Target, thioredoxin from Fusicatenibacter: MVEKILDTEIEEKVLKADHPVILDFWNQGCGPCQALGPVLEELSEEEKDIKFYSIRIDEGKEAVKRFRVMAAPTLLFIKGGTVKKKTIGFRSKESIAAVIEEQLRA

Starting antibody Fv: VH: EVQLQQSGAELVRPGASVKLSCTASGFTITDYYIHWVKQRPEQGLEWIGRIDPGLDDTRYAPKFQDKATITADTSSNTAYLQLSSLTSEDTAVYYCTRDNEGTVIGMGYWGQGTTLTVSS VL: DIQMTQTTSSLSASLGDRVTISCRASQDIEGNLNWYQQKPDGTVKLLIYYASYLQSGVPSRFSGSGSGTDYSLTISNLEQEDIATYFCQQYDGDSSTFGGGTKLEIK

This is the structural model for those sequences.
């Protein structure tokens, strides 16, 4: 399940987490964001040691500024409080899984 | 109103360097990627590179890695493209662009272009 | 590096026609493809993003399609104002590549 979080939750749930995090920045009315949503939900059920969060860009301005999110959708792949990879635009399930193996499992 | 105002036309000699400017109004450049695009006469568009002005972080197309330097001055809200060791192949129109708002992936705002002529 | 190919460099059509402009990527780009219009005066506009989504303010006679490596832009009911060169672009995170362009002329 991809959990919606707020700006105030970033420090505890993302930066101080002992597990990998994938953070989805999205916006209403964004076609590629809507295509990405189901892909992330499916991955969240398969990758049980990874926490999947979402932040709506217009509701997460502090997180947008902190992570320098400049487009939607943006995925952040975070491990140990450090952003390991940032992707922009739609990515297939296979493409995201490859980033997980390369950046979050190594 | 979002605008990207580019510096005027340049006529330069081979071997020289030139620095083109792109001044933003209606937004703060540290909030967006700024790209540079080259177009030779009667040719297509070529992406040169982009800068994240807030981090002074740049990326370049391989073809331009040793030709172009992209910088920004956040206090003047201006991005720059410097081209070195100019040849006739550098004669072109150069555009600066900004990414669209956070709902669209694409270059939604374009400057008017700067014509660079390298004497042949 | 991803290469974008528009094999048709110029195209002539009549007012009211339906035209299709093709673009091919050297590898699967997963729909991360944009289309741009450049008017004869040099003005460039974003038309289509993410292969098929219409940019705000662009007439609905423009549409995009495709997946994987093969994409196309379709202009239905061609109008005089559609005289332009059309470029595809792949956008891969922090980098980008444009196609060579297709110049559209009205007979």

The site consists mostly of target loops. The heavy chain (HC) meets Asn27, Arg68, Met70 and Ala72, while the light chain (LC) covers Phe90 to Ser92 and the helical Gly31 and Pro32. Antibody residues carry an HC or LC label, and unlabelled residues are the target's. Numbering is sequential along each chain.

All structures and binding effects described here are computed, and none has been measured. Each step mutates the best design so far, called the reference.

## Step 1: LC Y53R

LC Tyr53, in CDR-L2, rests against Gly31. What happens with arginine there?

Prediction: The variant underperforms the reference by a wide margin in silico. No reliable binding pose emerges, but a flexible, charged chain probably covers glycine less well than a flat ring does.

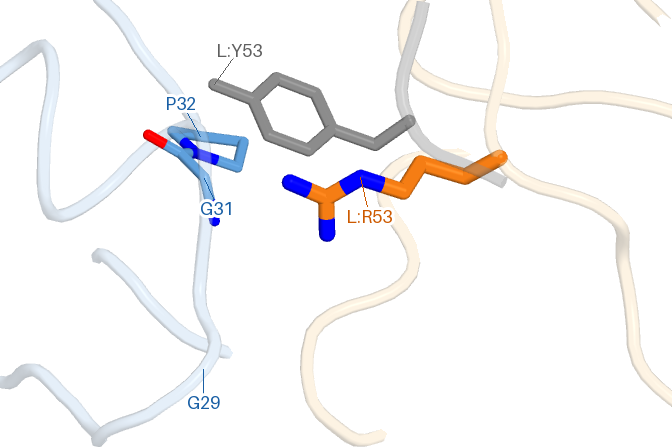
LC Y53R, with the old side chain gray, the new one orange, and target Gly29, Gly31 and Pro32 blue. Here and below, any dashes link polar atoms that lie close in one sampled model; only those that persist from model to model count as bonds in the text.

## Step 2: HC Y33R, LC Y49V

HC Tyr33 in CDR-H1 packs against Met70, and framework LC Tyr49 against Pro32. How do arginine and valine, respectively, compare?

Prediction: The pair greatly underperforms in silico, and the complex cannot be modelled with confidence. Losing either aromatic contact could be responsible.

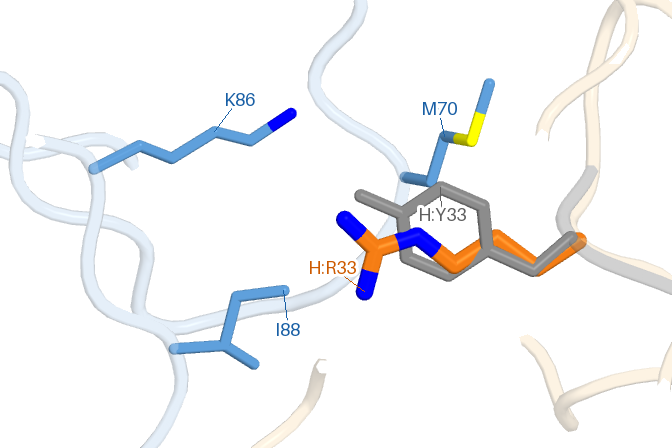
HC Y33R, overlaid on the reference pose, with target Met70, Lys86 and Ile88.

## Step 3: LC Y50L

LC Tyr50, in CDR-L2, lies against Pro32 and Phe90. What does leucine do here?

Prediction: In silico, it underperforms badly. The pose is uncertain, though the result suggests that hydrophobicity alone is insufficient: leucine has neither tyrosine's reach nor its polar tip.

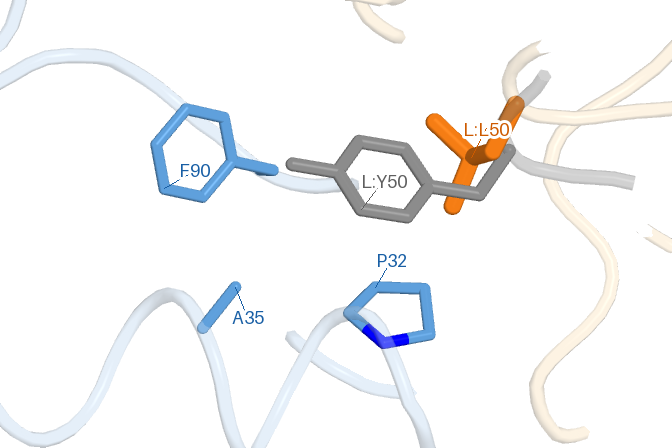
LC Y50L with target Pro32, Ala35 and Phe90.

## Step 4: HC G102K

HC Gly102, in CDR-H3, forms a backbone-to-backbone hydrogen bond with Ala72. What follows from adding a lysine side chain?

Prediction: Lysine outperforms glycine in silico, and this variant becomes the reference. It keeps the Ala72 bond, packs against Met70 and hydrogen-bonds to the Val69 backbone. Elsewhere, LC Glu30 gains packing with Arg91, while HC Asp52 loses its contact with Met70. Lysine probably suits this loop because its hydrocarbon stem can cover methionine while its amine reaches a carbonyl.

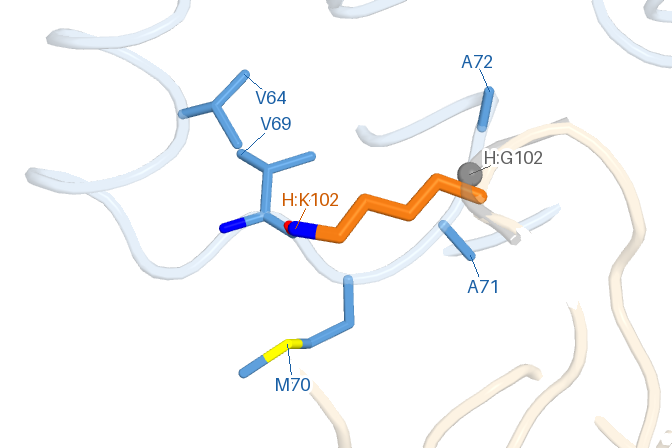
HC G102K with target Val64, Val69, Met70 and Ala72.

## Step 5: HC T103I

HC Thr103, in CDR-H3, sits against Asn27. How does isoleucine, also beta-branched, fare?

Prediction: It strongly underperforms in silico, leaving no dependable pose. A larger, wholly nonpolar group may fit poorly beside the asparagine amide.

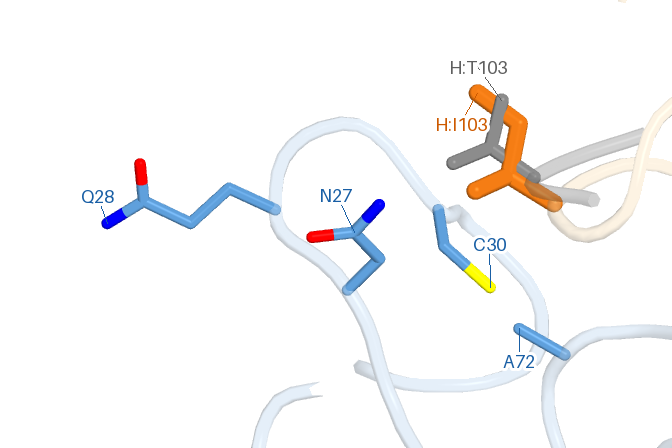
HC T103I with target Asn27, Gln28, Cys30 and Ala72.

## Step 6: HC Y33A

HC Tyr33 leans on Met70. What if it is shortened to alanine?

Prediction: The variant underperforms heavily in silico. Its placement is unresolved, but this single mutation suggests that the tyrosine's packing against methionine matters.

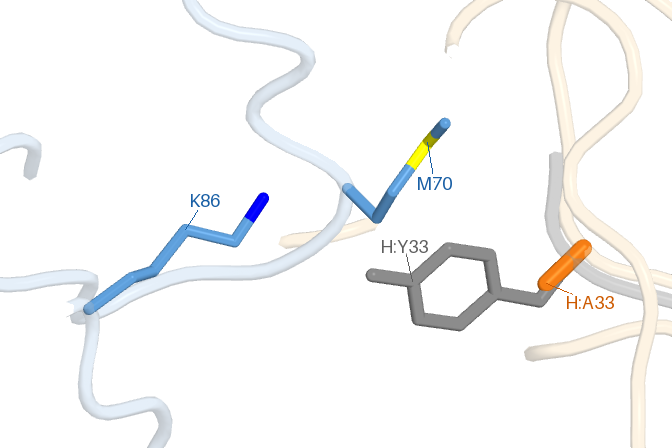
HC Y33A, overlaid on the reference pose, with target Met70 and Lys86.

## Step 7: LC N32L

LC Asn32, in CDR-L1, hydrogen-bonds to the Phe90 backbone. What is the effect of similarly sized leucine?

Prediction: The reference far outperforms this variant in silico. No trustworthy pose results. Leucine's side chain cannot hydrogen-bond, so it may leave a target backbone group without a partner.

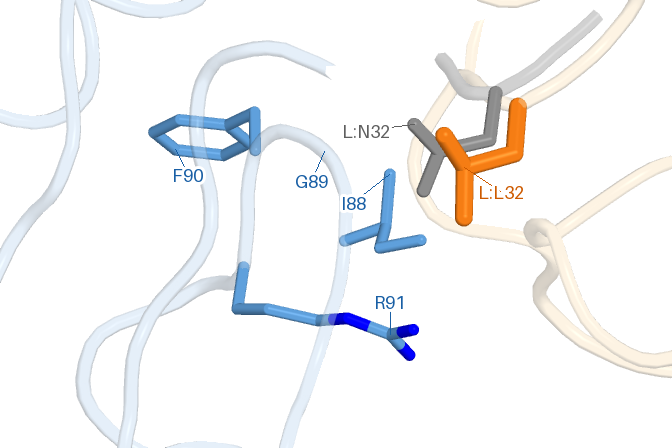
LC N32L with target Ile88 through Arg91.

## Step 8: LC E30D, LC N32D

In CDR-L1, LC Glu30 touches Arg91 and Ser92, hydrogen-bonding to the serine's side chain and backbone. LC Asn32 bonds to the Phe90 backbone. What if both become aspartate?

Prediction: Together they underperform severely in silico, with no convincing pose. Shorter reach at LC position 30 or the lost amide donor at LC position 32 could explain this, but the effects cannot be separated.

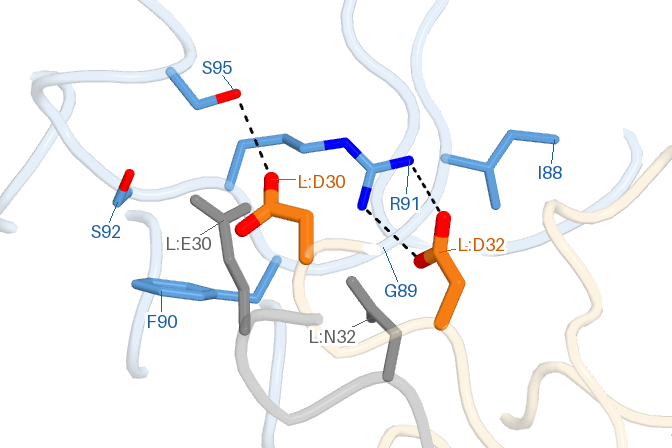
LC E30D and LC N32D with target Phe90, Arg91, Ser92 and Ser95.

## Step 9: HC Y33E

HC Tyr33 covers part of Met70. How does glutamate behave in its place?

Prediction: Glutamate underperforms in silico. It makes no consistent target contact, which, like the alanine result, suggests that Met70 needs a broad, largely nonpolar partner here.

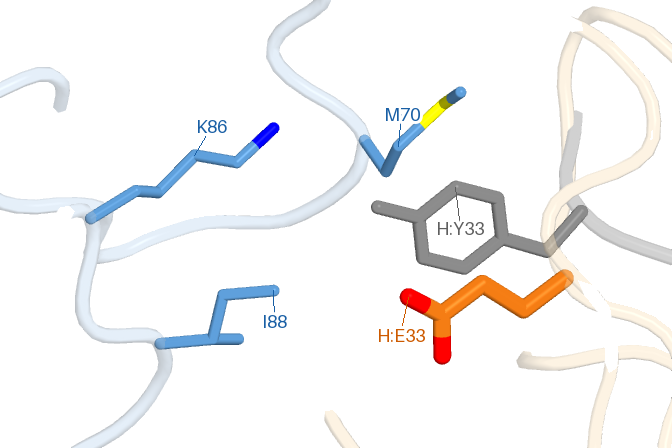
HC Y33E with target Met70, Lys86 and Ile88.

## Step 10: HC Y32W

HC Tyr32, in CDR-H1, only grazes Met70. Does tryptophan change anything?

Prediction: The variant roughly matches the reference in silico and is not kept. Tryptophan also just brushes Met70, so its extra surface apparently goes unused.

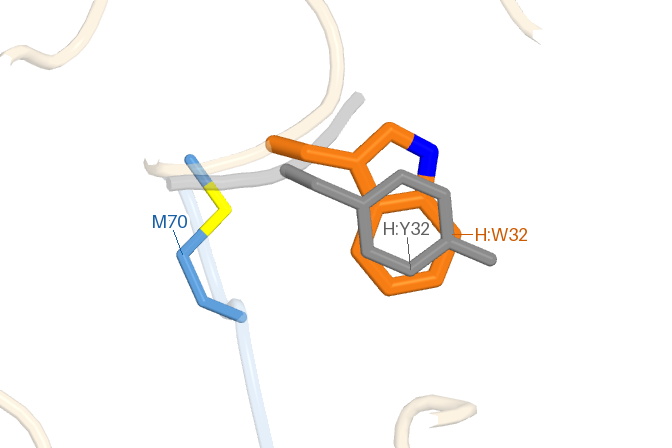
HC Y32W with target Met70.

## Step 11: HC N100Q, LC Y50E

HC Asn100, in CDR-H3, has no persistent target contact, while LC Tyr50 packs against Pro32 and Phe90. What do glutamine and glutamate, respectively, do?

Prediction: The pair outperforms in silico, and both mutations enter the reference. HC Gln100 still lacks a stable contact. LC Glu50 stays against Pro32 and trades Phe90 packing for a hydrogen bond to that residue's backbone. New hydrogen bonds join LC Glu30 to Ser95 and LC Asn32 to Arg91. LC Tyr49 picks up the Pro32 contact seen at the start, and LC Glu30 loses its packing with Ser92.

Glutamate can accept a hydrogen bond from the backbone, which may distinguish it from leucine in step 3. Neither mutation is tested alone, however, so neither can take the credit.

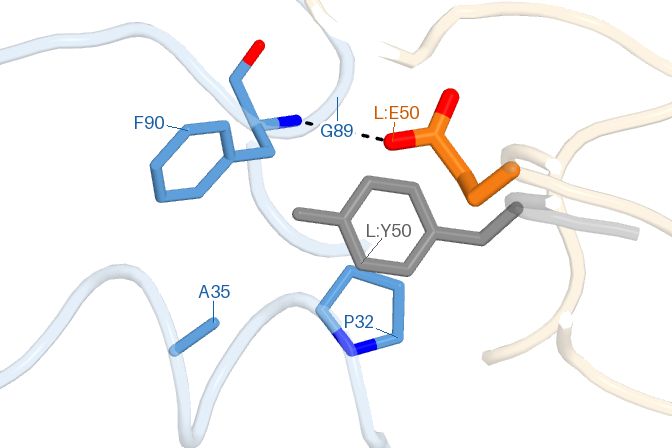
LC Y50E with target Pro32, Ala35, Gly89 and Phe90.

## Step 12: HC G54L

HC Gly54, in CDR-H2, makes only glancing contact with Arg68. What comes of placing leucine there?

Prediction: The two designs are about level in silico, so the reference stands. Leucine does pack against Arg68, but perhaps adds little because HC Asp52 and HC Leu55 already engage it.

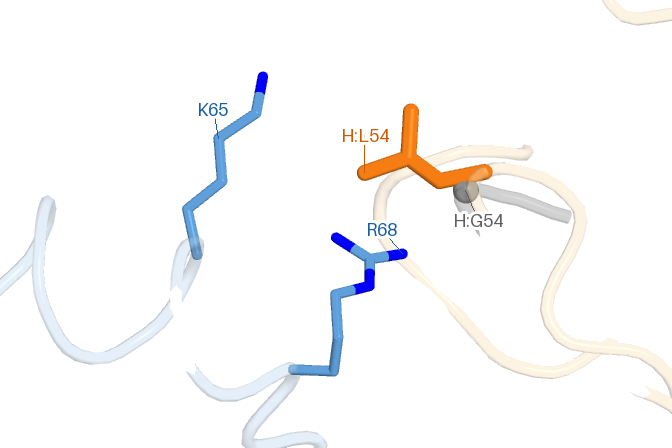
HC G54L with target Lys65 and Arg68.

## Step 13: HC G54E, LC Y53F

HC Gly54 skims Arg68. LC Tyr53 lies on Gly31 and Pro32 and hydrogen-bonds to the Gly31 backbone. How does the design fare with glutamate and phenylalanine, respectively?

Prediction: It underperforms by a large margin in silico and has no well-defined pose. The missing tyrosine hydroxyl may matter, or glutamate may disturb CDR-H2.

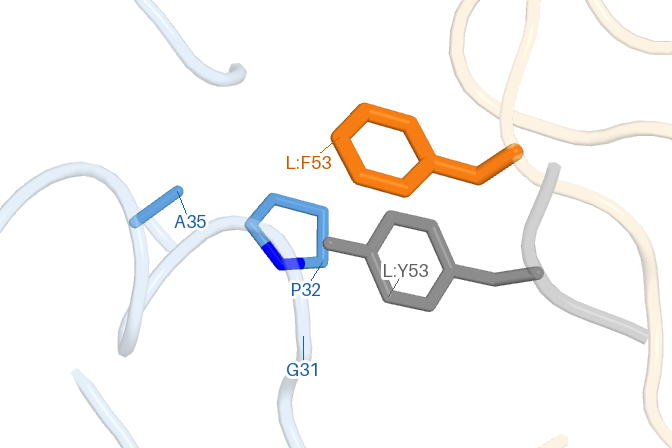
LC Y53F with target Gly31, Pro32 and Ala35.

## Step 14: HC D31Y

HC Asp31, in CDR-H1, lightly touches Arg68 and Met70. What happens with tyrosine?

Prediction: In silico, tyrosine greatly underperforms aspartate. It only brushes Lys65, Arg68 and Met70, and LC Glu30 loses its packing with Arg91. These small changes hardly explain so large a drop, though removing a negative charge near basic residues may contribute.

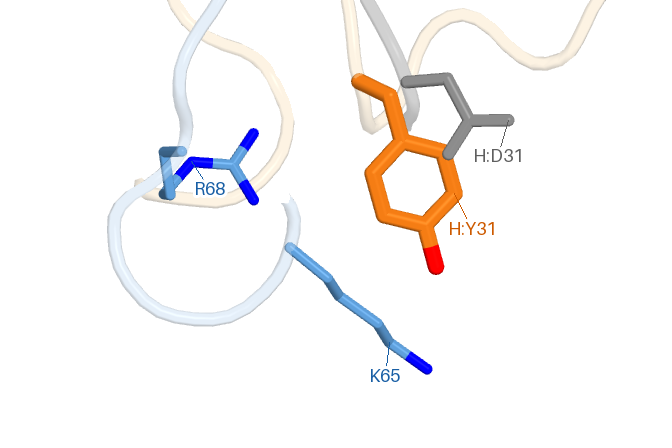
HC D31Y with target Lys65 and Arg68.

## Step 15: HC I105P

HC Ile105, in CDR-H3, packs against Ala72 and Ile88. How does proline compare?

Prediction: Proline outperforms isoleucine in silico and joins the reference. It only grazes Ala71, Ala72 and Ile88, while LC Glu50 gains packing with Gly89. Proline's own contacts do not explain the gain. Its ring may instead hold the loop in a favorable shape.

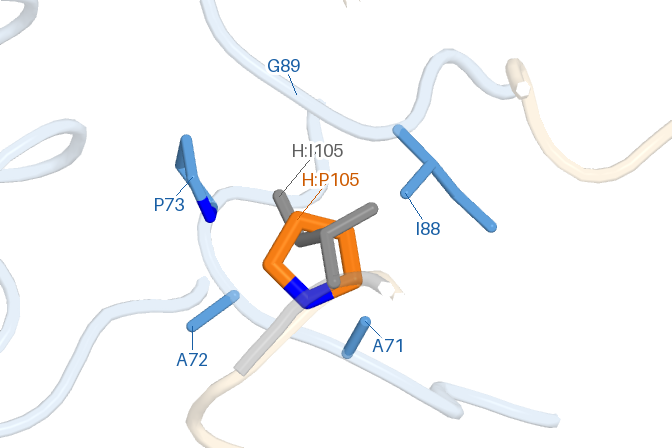
HC I105P with target Ala71, Ala72, Ile88 and Gly89.

## What the target wants

The best design carries HC N100Q, HC G102K, HC I105P and LC Y50E. It far outperforms the starting design in silico, and its interface is predicted with confidence.

Final sequence: VH: EVQLQQSGAELVRPGASVKLSCTASGFTITDYYIHWVKQRPEQGLEWIGRIDPGLDDTRYAPKFQDKATITADTSSNTAYLQLSSLTSEDTAVYYCTRDQEKTVPGMGYWGQGTTLTVSS VL: DIQMTQTTSSLSASLGDRVTISCRASQDIEGNLNWYQQKPDGTVKLLIYEASYLQSGVPSRFSGSGSGTDYSLTISNLEQEDIATYFCQQYDGDSSTFGGGTKLEIK

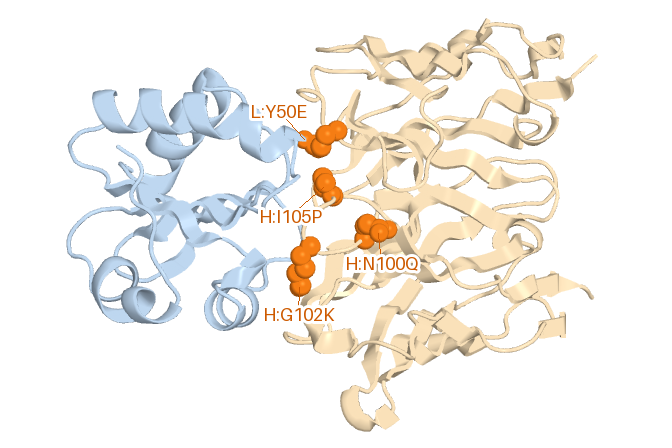
The final complex, with the target pale blue, the antibody pale orange and the mutated side chains as orange spheres.

Around Met70, the predictions favor an aromatic ring at HC Tyr33 and a long side chain with a hydrogen-bond donor at HC Lys102. In the final model, that lysine packs against Val64 and Met70 and bonds to the Val69 and Ala72 backbones. Small, polar HC Thr103 suits Asn27, and proline is preferred to isoleucine at HC position 105. Arg68 is held by a salt bridge from HC Asp52, packing from HC Leu55 and a backbone hydrogen bond from HC Thr30, although no step tests these.

On the light chain, the predictions favor hydrogen-bonding side chains facing Phe90 to Ser95: LC Glu30, LC Asn32 and LC Glu50, the last tested only alongside HC Gln100. LC Tyr49 and LC Tyr53 supply aromatic cover for the Gly31–Pro32 patch.

The predictions argue against aliphatic replacements at HC position 103 and LC positions 32 and 50, against removing the rings of HC Tyr33 or LC Tyr53, and against tyrosine in place of HC Asp31. Extra bulk at the rim, as in HC Y32W or HC G54L, brings no predicted benefit.